An arginine beside a leucine, acidic groups near a valine, a run of small polar residues with exposed backbone: this site asks a binder to pair charges, cover hydrocarbon and satisfy hydrogen bonds in close succession. It belongs to a nuclear transport factor 2 family protein from Actinomycetes.

Target sequence: MPDDTTAASERTDVDSVLTWYRGMSSQDAKLAMSKFTEDCRYWAVGLTDHGLERYWMTGRDAITDYLSENCTRTDPGKLTYTPLHIGVAGKTVLVECTTDAWFSIGHHYTNRGVYVFDCNDDHDVVEMRPFYDWGPVAAHRRATGWTGAQDI

The starting design was a 72-residue minibinder that met the site with its second and third helices and the loop between them.

Starting binder: MKPVYKKILDNIENMSAEELEENMEFVDEEEDAQYEYDAKKGGMSESDIKEAIDMLLVYQKLYQRLQELKSQ

The predicted pose of the binder on its target:
């Protein structure tokens, strides 16, 4: 320690979760996902033949690529995730937050939601479930014609 | 919010790109120190959480201003 002489983790669950917000607002999905386990899960939104649906995405690398695509849709500094309130229930961190994005295609998107993060005993995030308003998502799709990744 | 962060926020619009980067590095270092402190004491109080949010928001503002200058 620290190697292995440190009895406790070098960060808390909340700090790991806030790294996601720091990364996304810097449009750096690799940083955002840096405190997630390699086999983590993400409760994503995608477009199917039946409309917008939720699905599980598994794997830090896959999720990073997915979020990286979304980050490219805004010019640098035009994507902001703002945590407002944080609650902790055991190993679960709940973050009420807003999203503000000026998409380079010419659409101003805003949303508000509660993002839920489950952490393990090493204080890594093993699962993330973002809950937000689908009205603005539908409006965004109508305004832009976008059919790709939707987690904003 | 701690006075040092409020001072940064009050002066962002007047900072050069170099000053913005210096302040981003400062906030980054303060954040790392706070994370270590929180971990060692075994958790975060409500005020610790609010301070962590404050540091994140200050960094966001610095980053966004820096991107504005780079686009000019």
């Amino acid at each position: 320690m620290p190697d292995d002489t440190t009895a406790a983790s070098e960060r808390t669950d909340v700090d790991s979760v806030l790294t996601w917000y720091r990364g996304m607002s810097s449009q750096d999905a690799k940083l955002a996902m840096s405190k997630f386990t390699e086999d983590c899960r993400y409760w994503a939104v995608g477009l199917t033949d039946h409309g917008l649906e939720r699905y599980w995405m598994t794997g830090r690398d896959a999720i990073t690529d997915y979020l990286s695509e979304n980050c490219t849709r805004t010019d640098p500094g035009k994507l902001t995730y703002t945590p407002l309130h944080i609650g902790v229930a055991g190993k679960t961190v709940l973050v009420e937050c807003t999203t503000d994005a000026w998409f380079s295609i010419g659409h101003h998107y805003t949303n508000r939601g509660v993002y839920v993060f489950d952490c393990n005993d090493d204080h890594d995030v093993v699962e993330m479930r973002p809950f937000y308003d689908w009205g603005p998502v539908a409006a965004h799709r109508r305004a832009t014609g976008w059919t790709g990744a939707q987690d904003i | 919010m701690k006075p040092v962060y409020k001072k940064i926020l009050d002066n962002i619009e007047n900072m050069s790109a170099e000053e913005l980067e210096e302040n981003m590095e400062f906030v980054d270092e303060e954040e790392d120190a706070q994370y270590e402190y929180d971990a060692k004491k075994g958790g975060m109080s409500e005020s610790d959480i609010k301070e962590a949010i404050d540091m994140l928001l200050v960094y966001q503002k610095l980053y966004q201003r820096l991107q504005e200058l780079k686009s000019q």

All structures and binding effects here were computed, not measured, and may be mistaken. Each variant was made from, and compared with, the baseline, meaning the best design up to that point.

## Leucine at 52

The first variant put leucine in place of Ala52, a third-helix residue that only grazed the target's Leu18. Its predicted effect was to reduce binding greatly. No reliable bound arrangement emerged, so crowding by the larger side chain is only a guess.

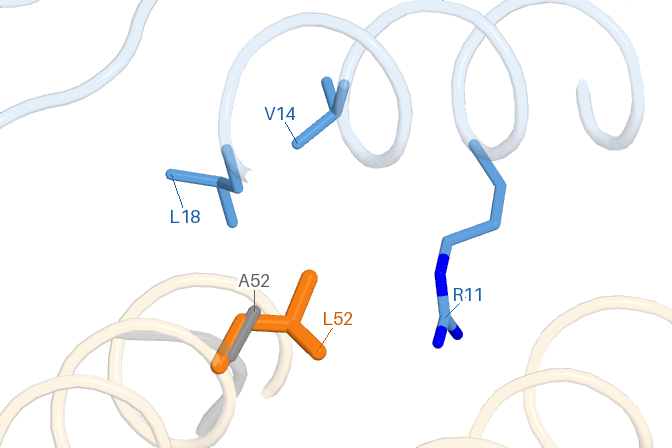
Leucine in place of Ala52 near the target's Arg11, Val14 and Leu18, with the old side chain gray, the new one orange and target residues blue. Each close-up shows one of several predicted models, with close polar atoms joined by dashes; a bond that most other predictions lack is treated as absent in the text.

## Isoleucine at 44

Isoleucine went in place of Met44, a loop residue resting on the target's Thr12 and Val14. This variant was predicted to be a weaker binder than the baseline. Ile44 kept Val14 and reached Glu10 and Arg11, but the binder shifted, gaining salt bridges to Arg11 while its Tyr35 left the target's Asp15. A shorter, branched side chain may have been unable to hold the original fit.

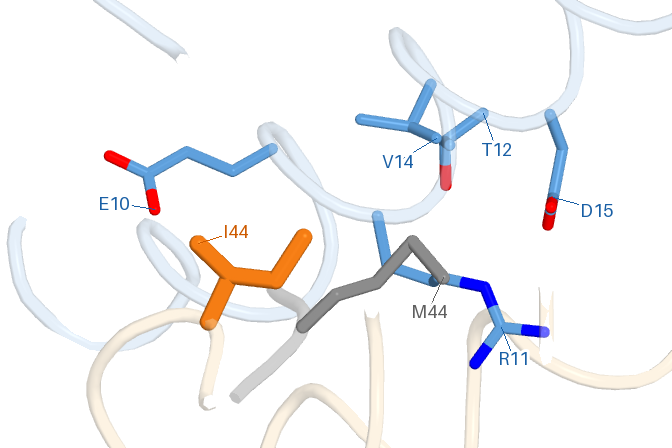
Isoleucine in place of Met44, with target residues Glu10, Arg11, Thr12, Val14 and Asp15.

## Threonine at 38

Asp38, in the second helix, lay near the like charge of the target's Asp15. With threonine in its place, binding was computed to be poorer. Thr38 made little contact, and the binder's Ala39 lost Glu10 and Arg11. That lost packing may have outweighed any relief from repulsion.

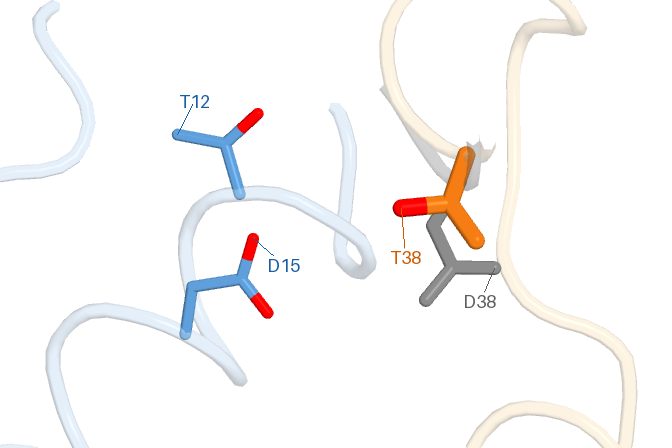
Threonine in place of Asp38, with the target's Thr12 and Asp15.

## Alanine at 44

With alanine in place of Met44, the loop's contact with Thr12 and Val14, the binder was expected to bind less avidly. Ala44 scarcely reached Thr12, although the binder's Ile49 picked up Val14. As with isoleucine, methionine's reach was probably missed.

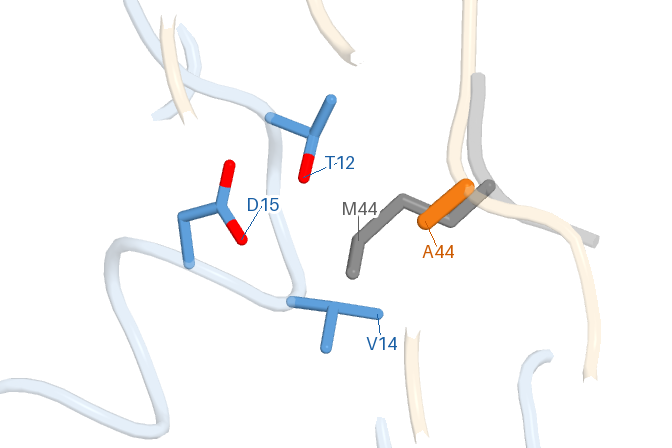
Alanine in place of Met44, with the target's Thr12, Val14 and Asp15.

## Glutamine at 38, phenylalanine at 44

This variant had glutamine in place of Asp38, near the target's Asp15, and phenylalanine in place of Met44, against Thr12 and Val14. The model showed much looser binding. Phe44 kept both contacts, Gln38 brushed Thr12, and the binder's Ala39 lost Arg11. These modest changes did not explain so large a drop, and neither replacement could be singled out.

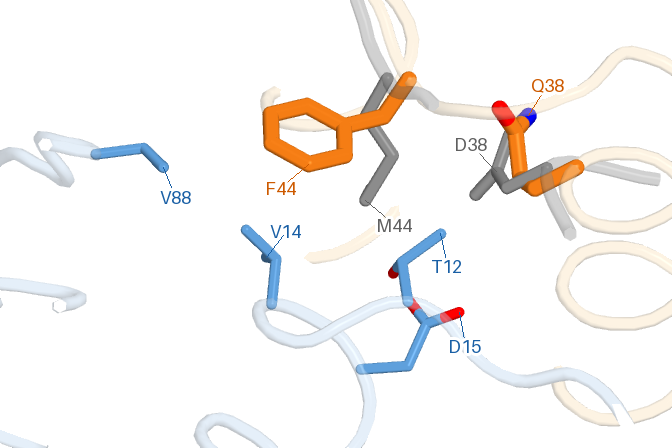
Phenylalanine in place of Met44 and glutamine in place of Asp38, with the target's Thr12, Val14, Asp15 and Val88.

## Histidine at 35, alanine at 38

Histidine went in place of Tyr35 and alanine in place of Asp38, both second-helix neighbors of the target's Asp15. The pair left the predicted interaction about where it was. His35 hydrogen-bonded to Asp15 and the backbone of Glu10 and Arg11, while Ala38 hardly touched the target. Exposed polar groups are costly to strip of water, which may be why the extra bonds brought no gain. The baseline stayed.

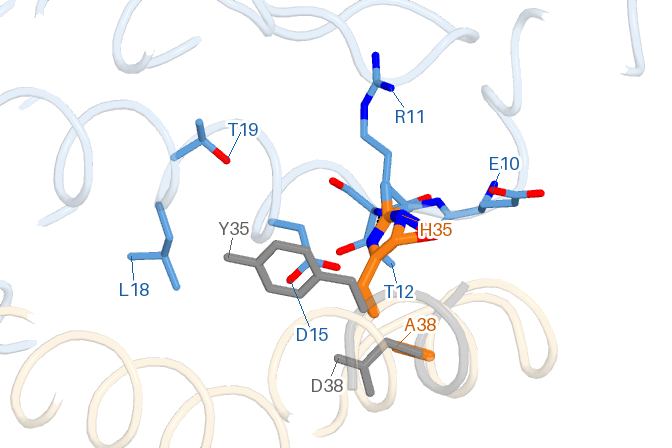
Histidine in place of Tyr35 and alanine in place of Asp38, with target residues including Glu10, Arg11, Thr12 and Asp15.

## Lysine at 53, leucine at 67

In the third helix, lysine went in place of Ile53, which lay against the target's Ile86, and leucine in place of Gln67, which covered Pro76 and Gly77. Together they sharply reduced predicted binding. The complex could not be modelled with confidence. A charge against Ile86 was a plausible cause, but it was not tested alone.

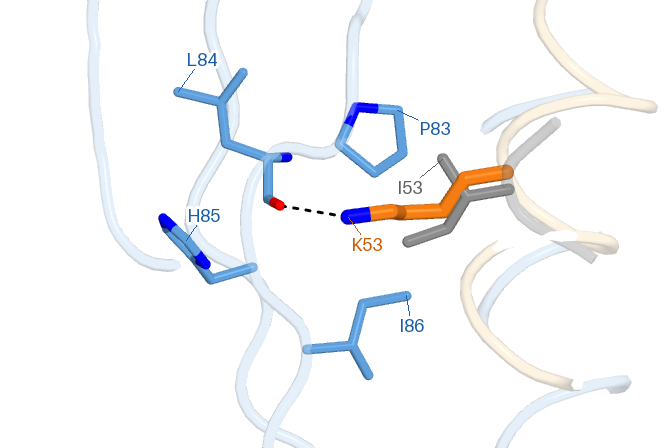
Lysine in place of Ile53, with the target's Pro83, Leu84, His85 and Ile86.

## Leucine at 52, arginine at 53

Leucine in place of Ala52, at the edge of the target's Leu18, was combined with arginine in place of Ile53, a partner of Ile86. This variant was predicted to be a far weaker binder. Again no trustworthy placement was found. Leu52 had done as much alone, so little was learned about arginine.

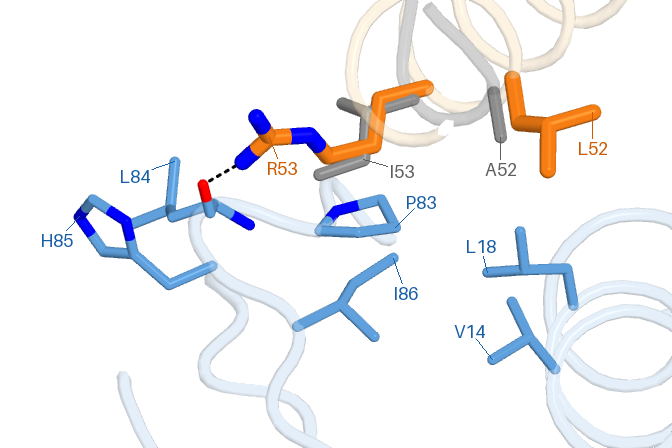
Leucine in place of Ala52 and arginine in place of Ile53, with target residues including Val14, Leu18 and Ile86.

## Leucine at 60

Gln60, in the third helix, hydrogen-bonded to the target's Ser25 and the backbone of Tyr81. With leucine in its place, binding was expected to be much poorer. Leu60 touched Ser25 and Thr80 but could make neither bond, probably leaving polar groups covered and unpaired.

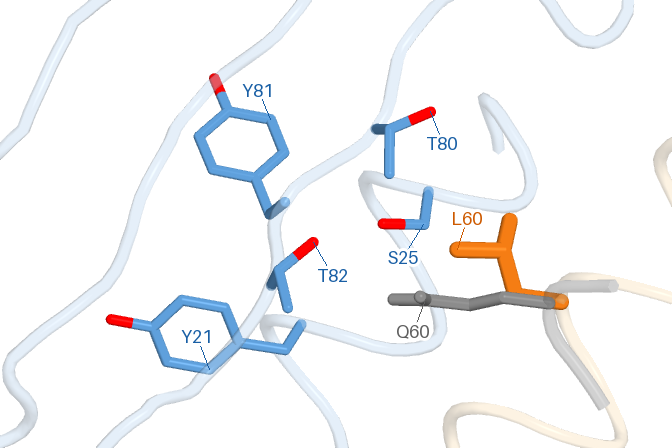
Leucine in place of Gln60, with target residues including Ser25, Thr80 and Tyr81.

## Threonine at 28, valine at 53

With threonine in place of Asp28, a second-helix salt-bridge partner of the target's Arg22, and valine in place of Ile53, which touched Ile86, the binder was computed to bind less avidly. Thr28 still hydrogen-bonded to Arg22 but offered no charge. Val53 traded Ile86 for Leu18, which the binder's Leu56 lost. Either replacement could have been responsible.

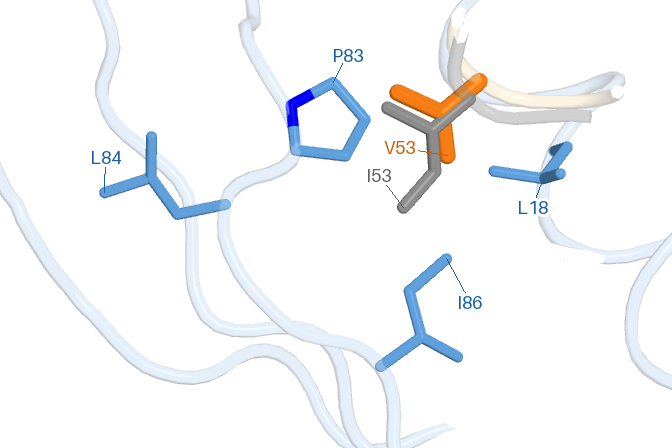
Valine in place of Ile53, with the target's Leu18, Pro83, Leu84 and Ile86.

## Glutamine at 39

Glutamine went in place of Ala39, which sat in the second helix against the target's Glu10 and Arg11. Far looser binding was predicted. Gln39 only skimmed Thr12 and His123, and the binder's Met44 lost Thr12. Alanine's small size probably let the helix approach closely.

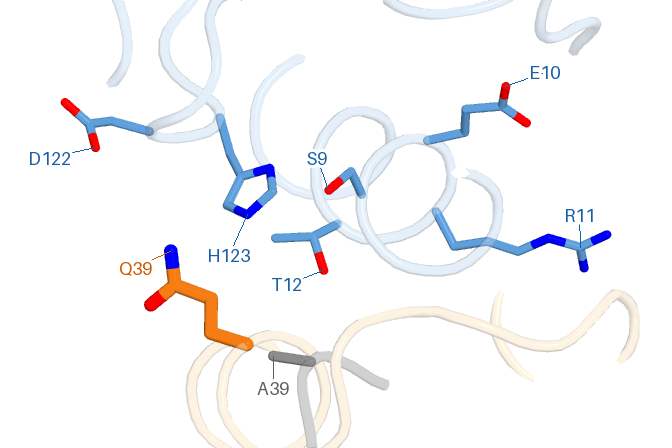
Glutamine in place of Ala39, with target residues including Glu10, Arg11, Thr12 and His123.

## Tyrosine at 56

Tyrosine went in place of Leu56, which reached from the third helix to the target's Leu18, Tyr21, Arg22 and Pro83. It strengthened the predicted interaction. Tyr56 kept all but Leu18 and hydrogen-bonded to Ser25 and the backbone of Tyr21 and Tyr81. A ring with a hydroxyl seemed to suit this partly nonpolar, partly polar hollow. The variant became the baseline, and in it the binder's Glu36 now met the target's Glu10.

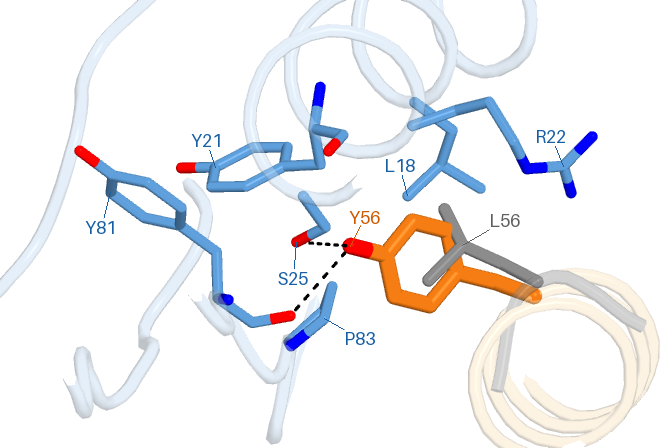
Tyrosine in place of Leu56, with the target's Leu18, Tyr21, Arg22, Ser25, Tyr81 and Pro83.

## Arginine at 36, alanine at 55

Arginine went in place of Glu36, in the second helix beside the like-charged Glu10, and alanine in place of Met55, in the third helix at the fringe of the target's Arg22. The predicted effect was to improve binding. Arg36 formed a salt bridge with Glu10, while Ala55 remained peripheral. Turning repulsion into attraction was the likelier explanation, though neither replacement was isolated. Both joined Tyr56 in the new baseline.

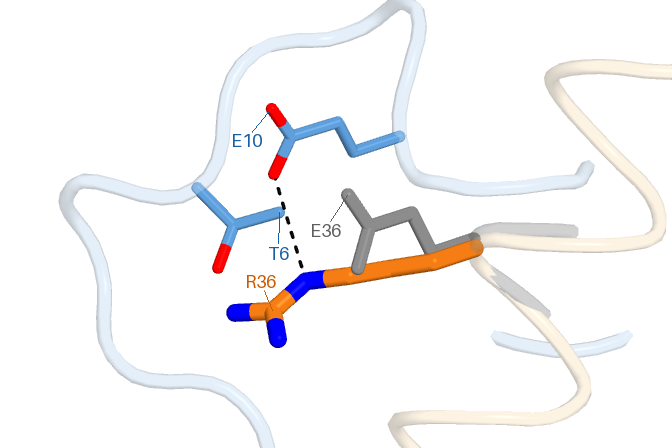
Arginine in place of Glu36, with the target's Thr6 and Glu10.

## Lysine at 49

The next variant had lysine in place of Ile49, a third-helix contact of the target's Ile86. It was modelled as a much weaker binder. Lys49 still touched Ile86, but the binder shifted, separating its Glu31 from Arg22 and its Tyr35 from Asp15. The hydrophobic patch probably accommodated a charge poorly.

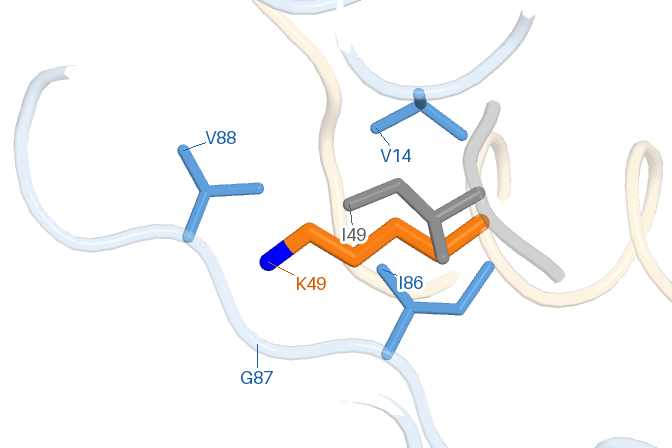
Lysine in place of Ile49, with the target's Val14, Ile86, Gly87 and Val88.

## Methionine at 56

Tyr56 filled the hollow by the target's Tyr21, Arg22 and Pro83 and made hydrogen bonds there. With methionine in its place, binding was expected to be far poorer. Met56 touched those residues and Tyr81 but made none of the bonds, and the binder's Glu31 lost its bridge to Arg22. Like leucine, methionine lacked the ring and hydroxyl that this site apparently preferred.

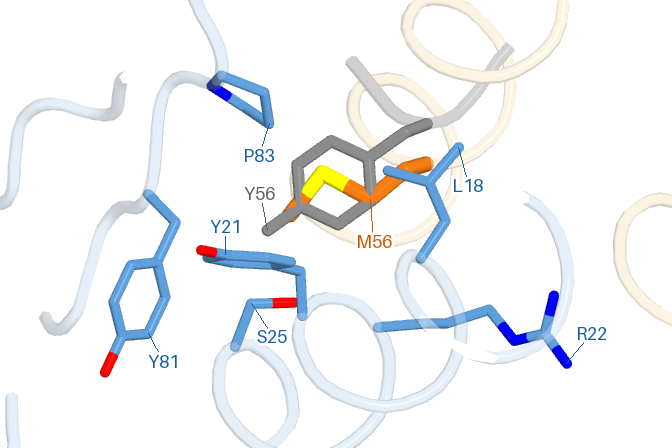
Methionine in place of Tyr56, with target residues including Tyr21, Arg22, Ser25, Tyr81 and Pro83.

## Methionine at 67

With methionine in place of Gln67, which covered the target's Pro76 and Gly77, the binder was predicted to bind much as before. Met67 made the same contacts, suggesting that the amide mattered little. Gln67 was retained.

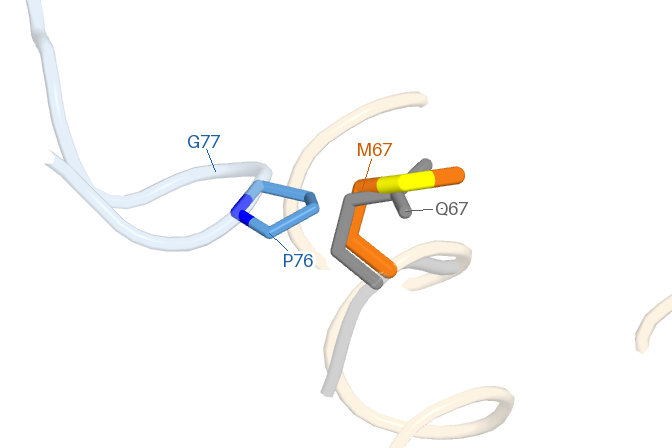
Methionine in place of Gln67, with the target's Pro76 and Gly77.

## Aspartate at 31, methionine at 67

Aspartate went in place of Glu31, a second-helix salt-bridge partner of the target's Arg22, together with methionine in place of Gln67, over Pro76 and Gly77. Computed binding held roughly steady. Met67 kept its contacts, the shorter Asp31 barely reached Arg22, and Tyr56 lost its hydrogen bonds to Tyr21 and Ser25. That bridge and those bonds thus seemed dispensable here. Neither replacement was kept.

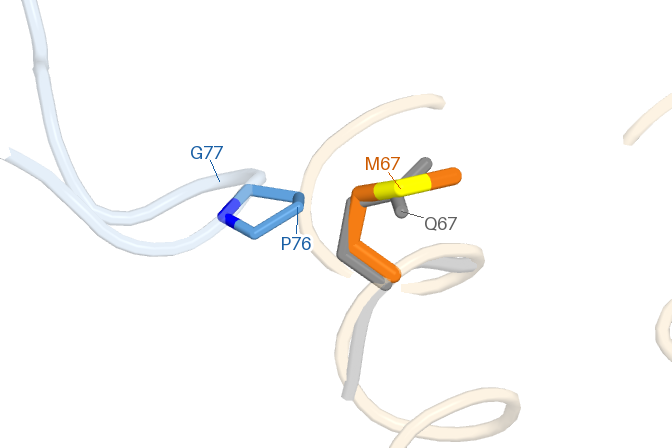
Methionine in place of Gln67 in the paired variant, with the target's Pro76 and Gly77.

## The resulting design

The best design carried Arg36, Ala55 and Tyr56. It was predicted to bind far better than the starting design, with a confidently modelled interface.

Final binder: MKPVYKKILDNIENMSAEELEENMEFVDEEEDAQYRYDAKKGGMSESDIKEAIDAYLVYQKLYQRLQELKSQ

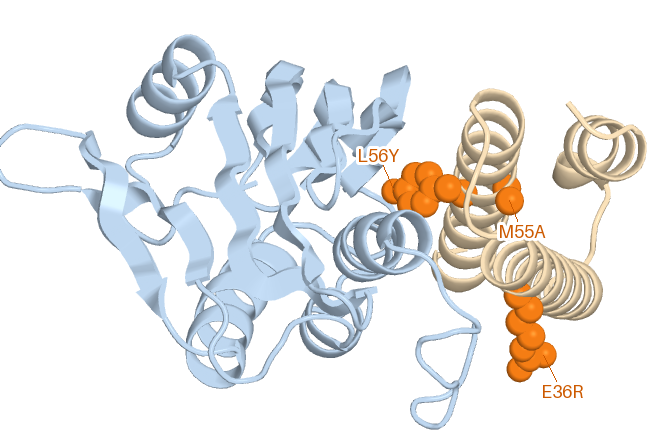
The final complex, with the target pale blue, the binder pale orange and the side chains that differ from the start as orange spheres.

## What this target wants

The predictions favored an interface centered on the binder's third helix: tyrosine at 56, over leucine or methionine, and a hydrogen-bonding glutamine at 60, both reaching the backbone of the target's Tyr81. They favored a hydrophobic side chain at 49 against Ile86, and probably at 53, though that position was only changed in pairs. Methionine suited loop position 44, over Thr12 and Val14.

Among the charges, they supported arginine at 36 opposite the target's Glu10 and, tentatively, an acid at 28 opposite Arg22. Positions 31 and 67 showed some tolerance. They argued against enlarging the alanines at 39 and 52, placing a charge against Ile86, or giving up the amide at 60. Removing a like charge was no guarantee of better predicted binding, as position 38 showed.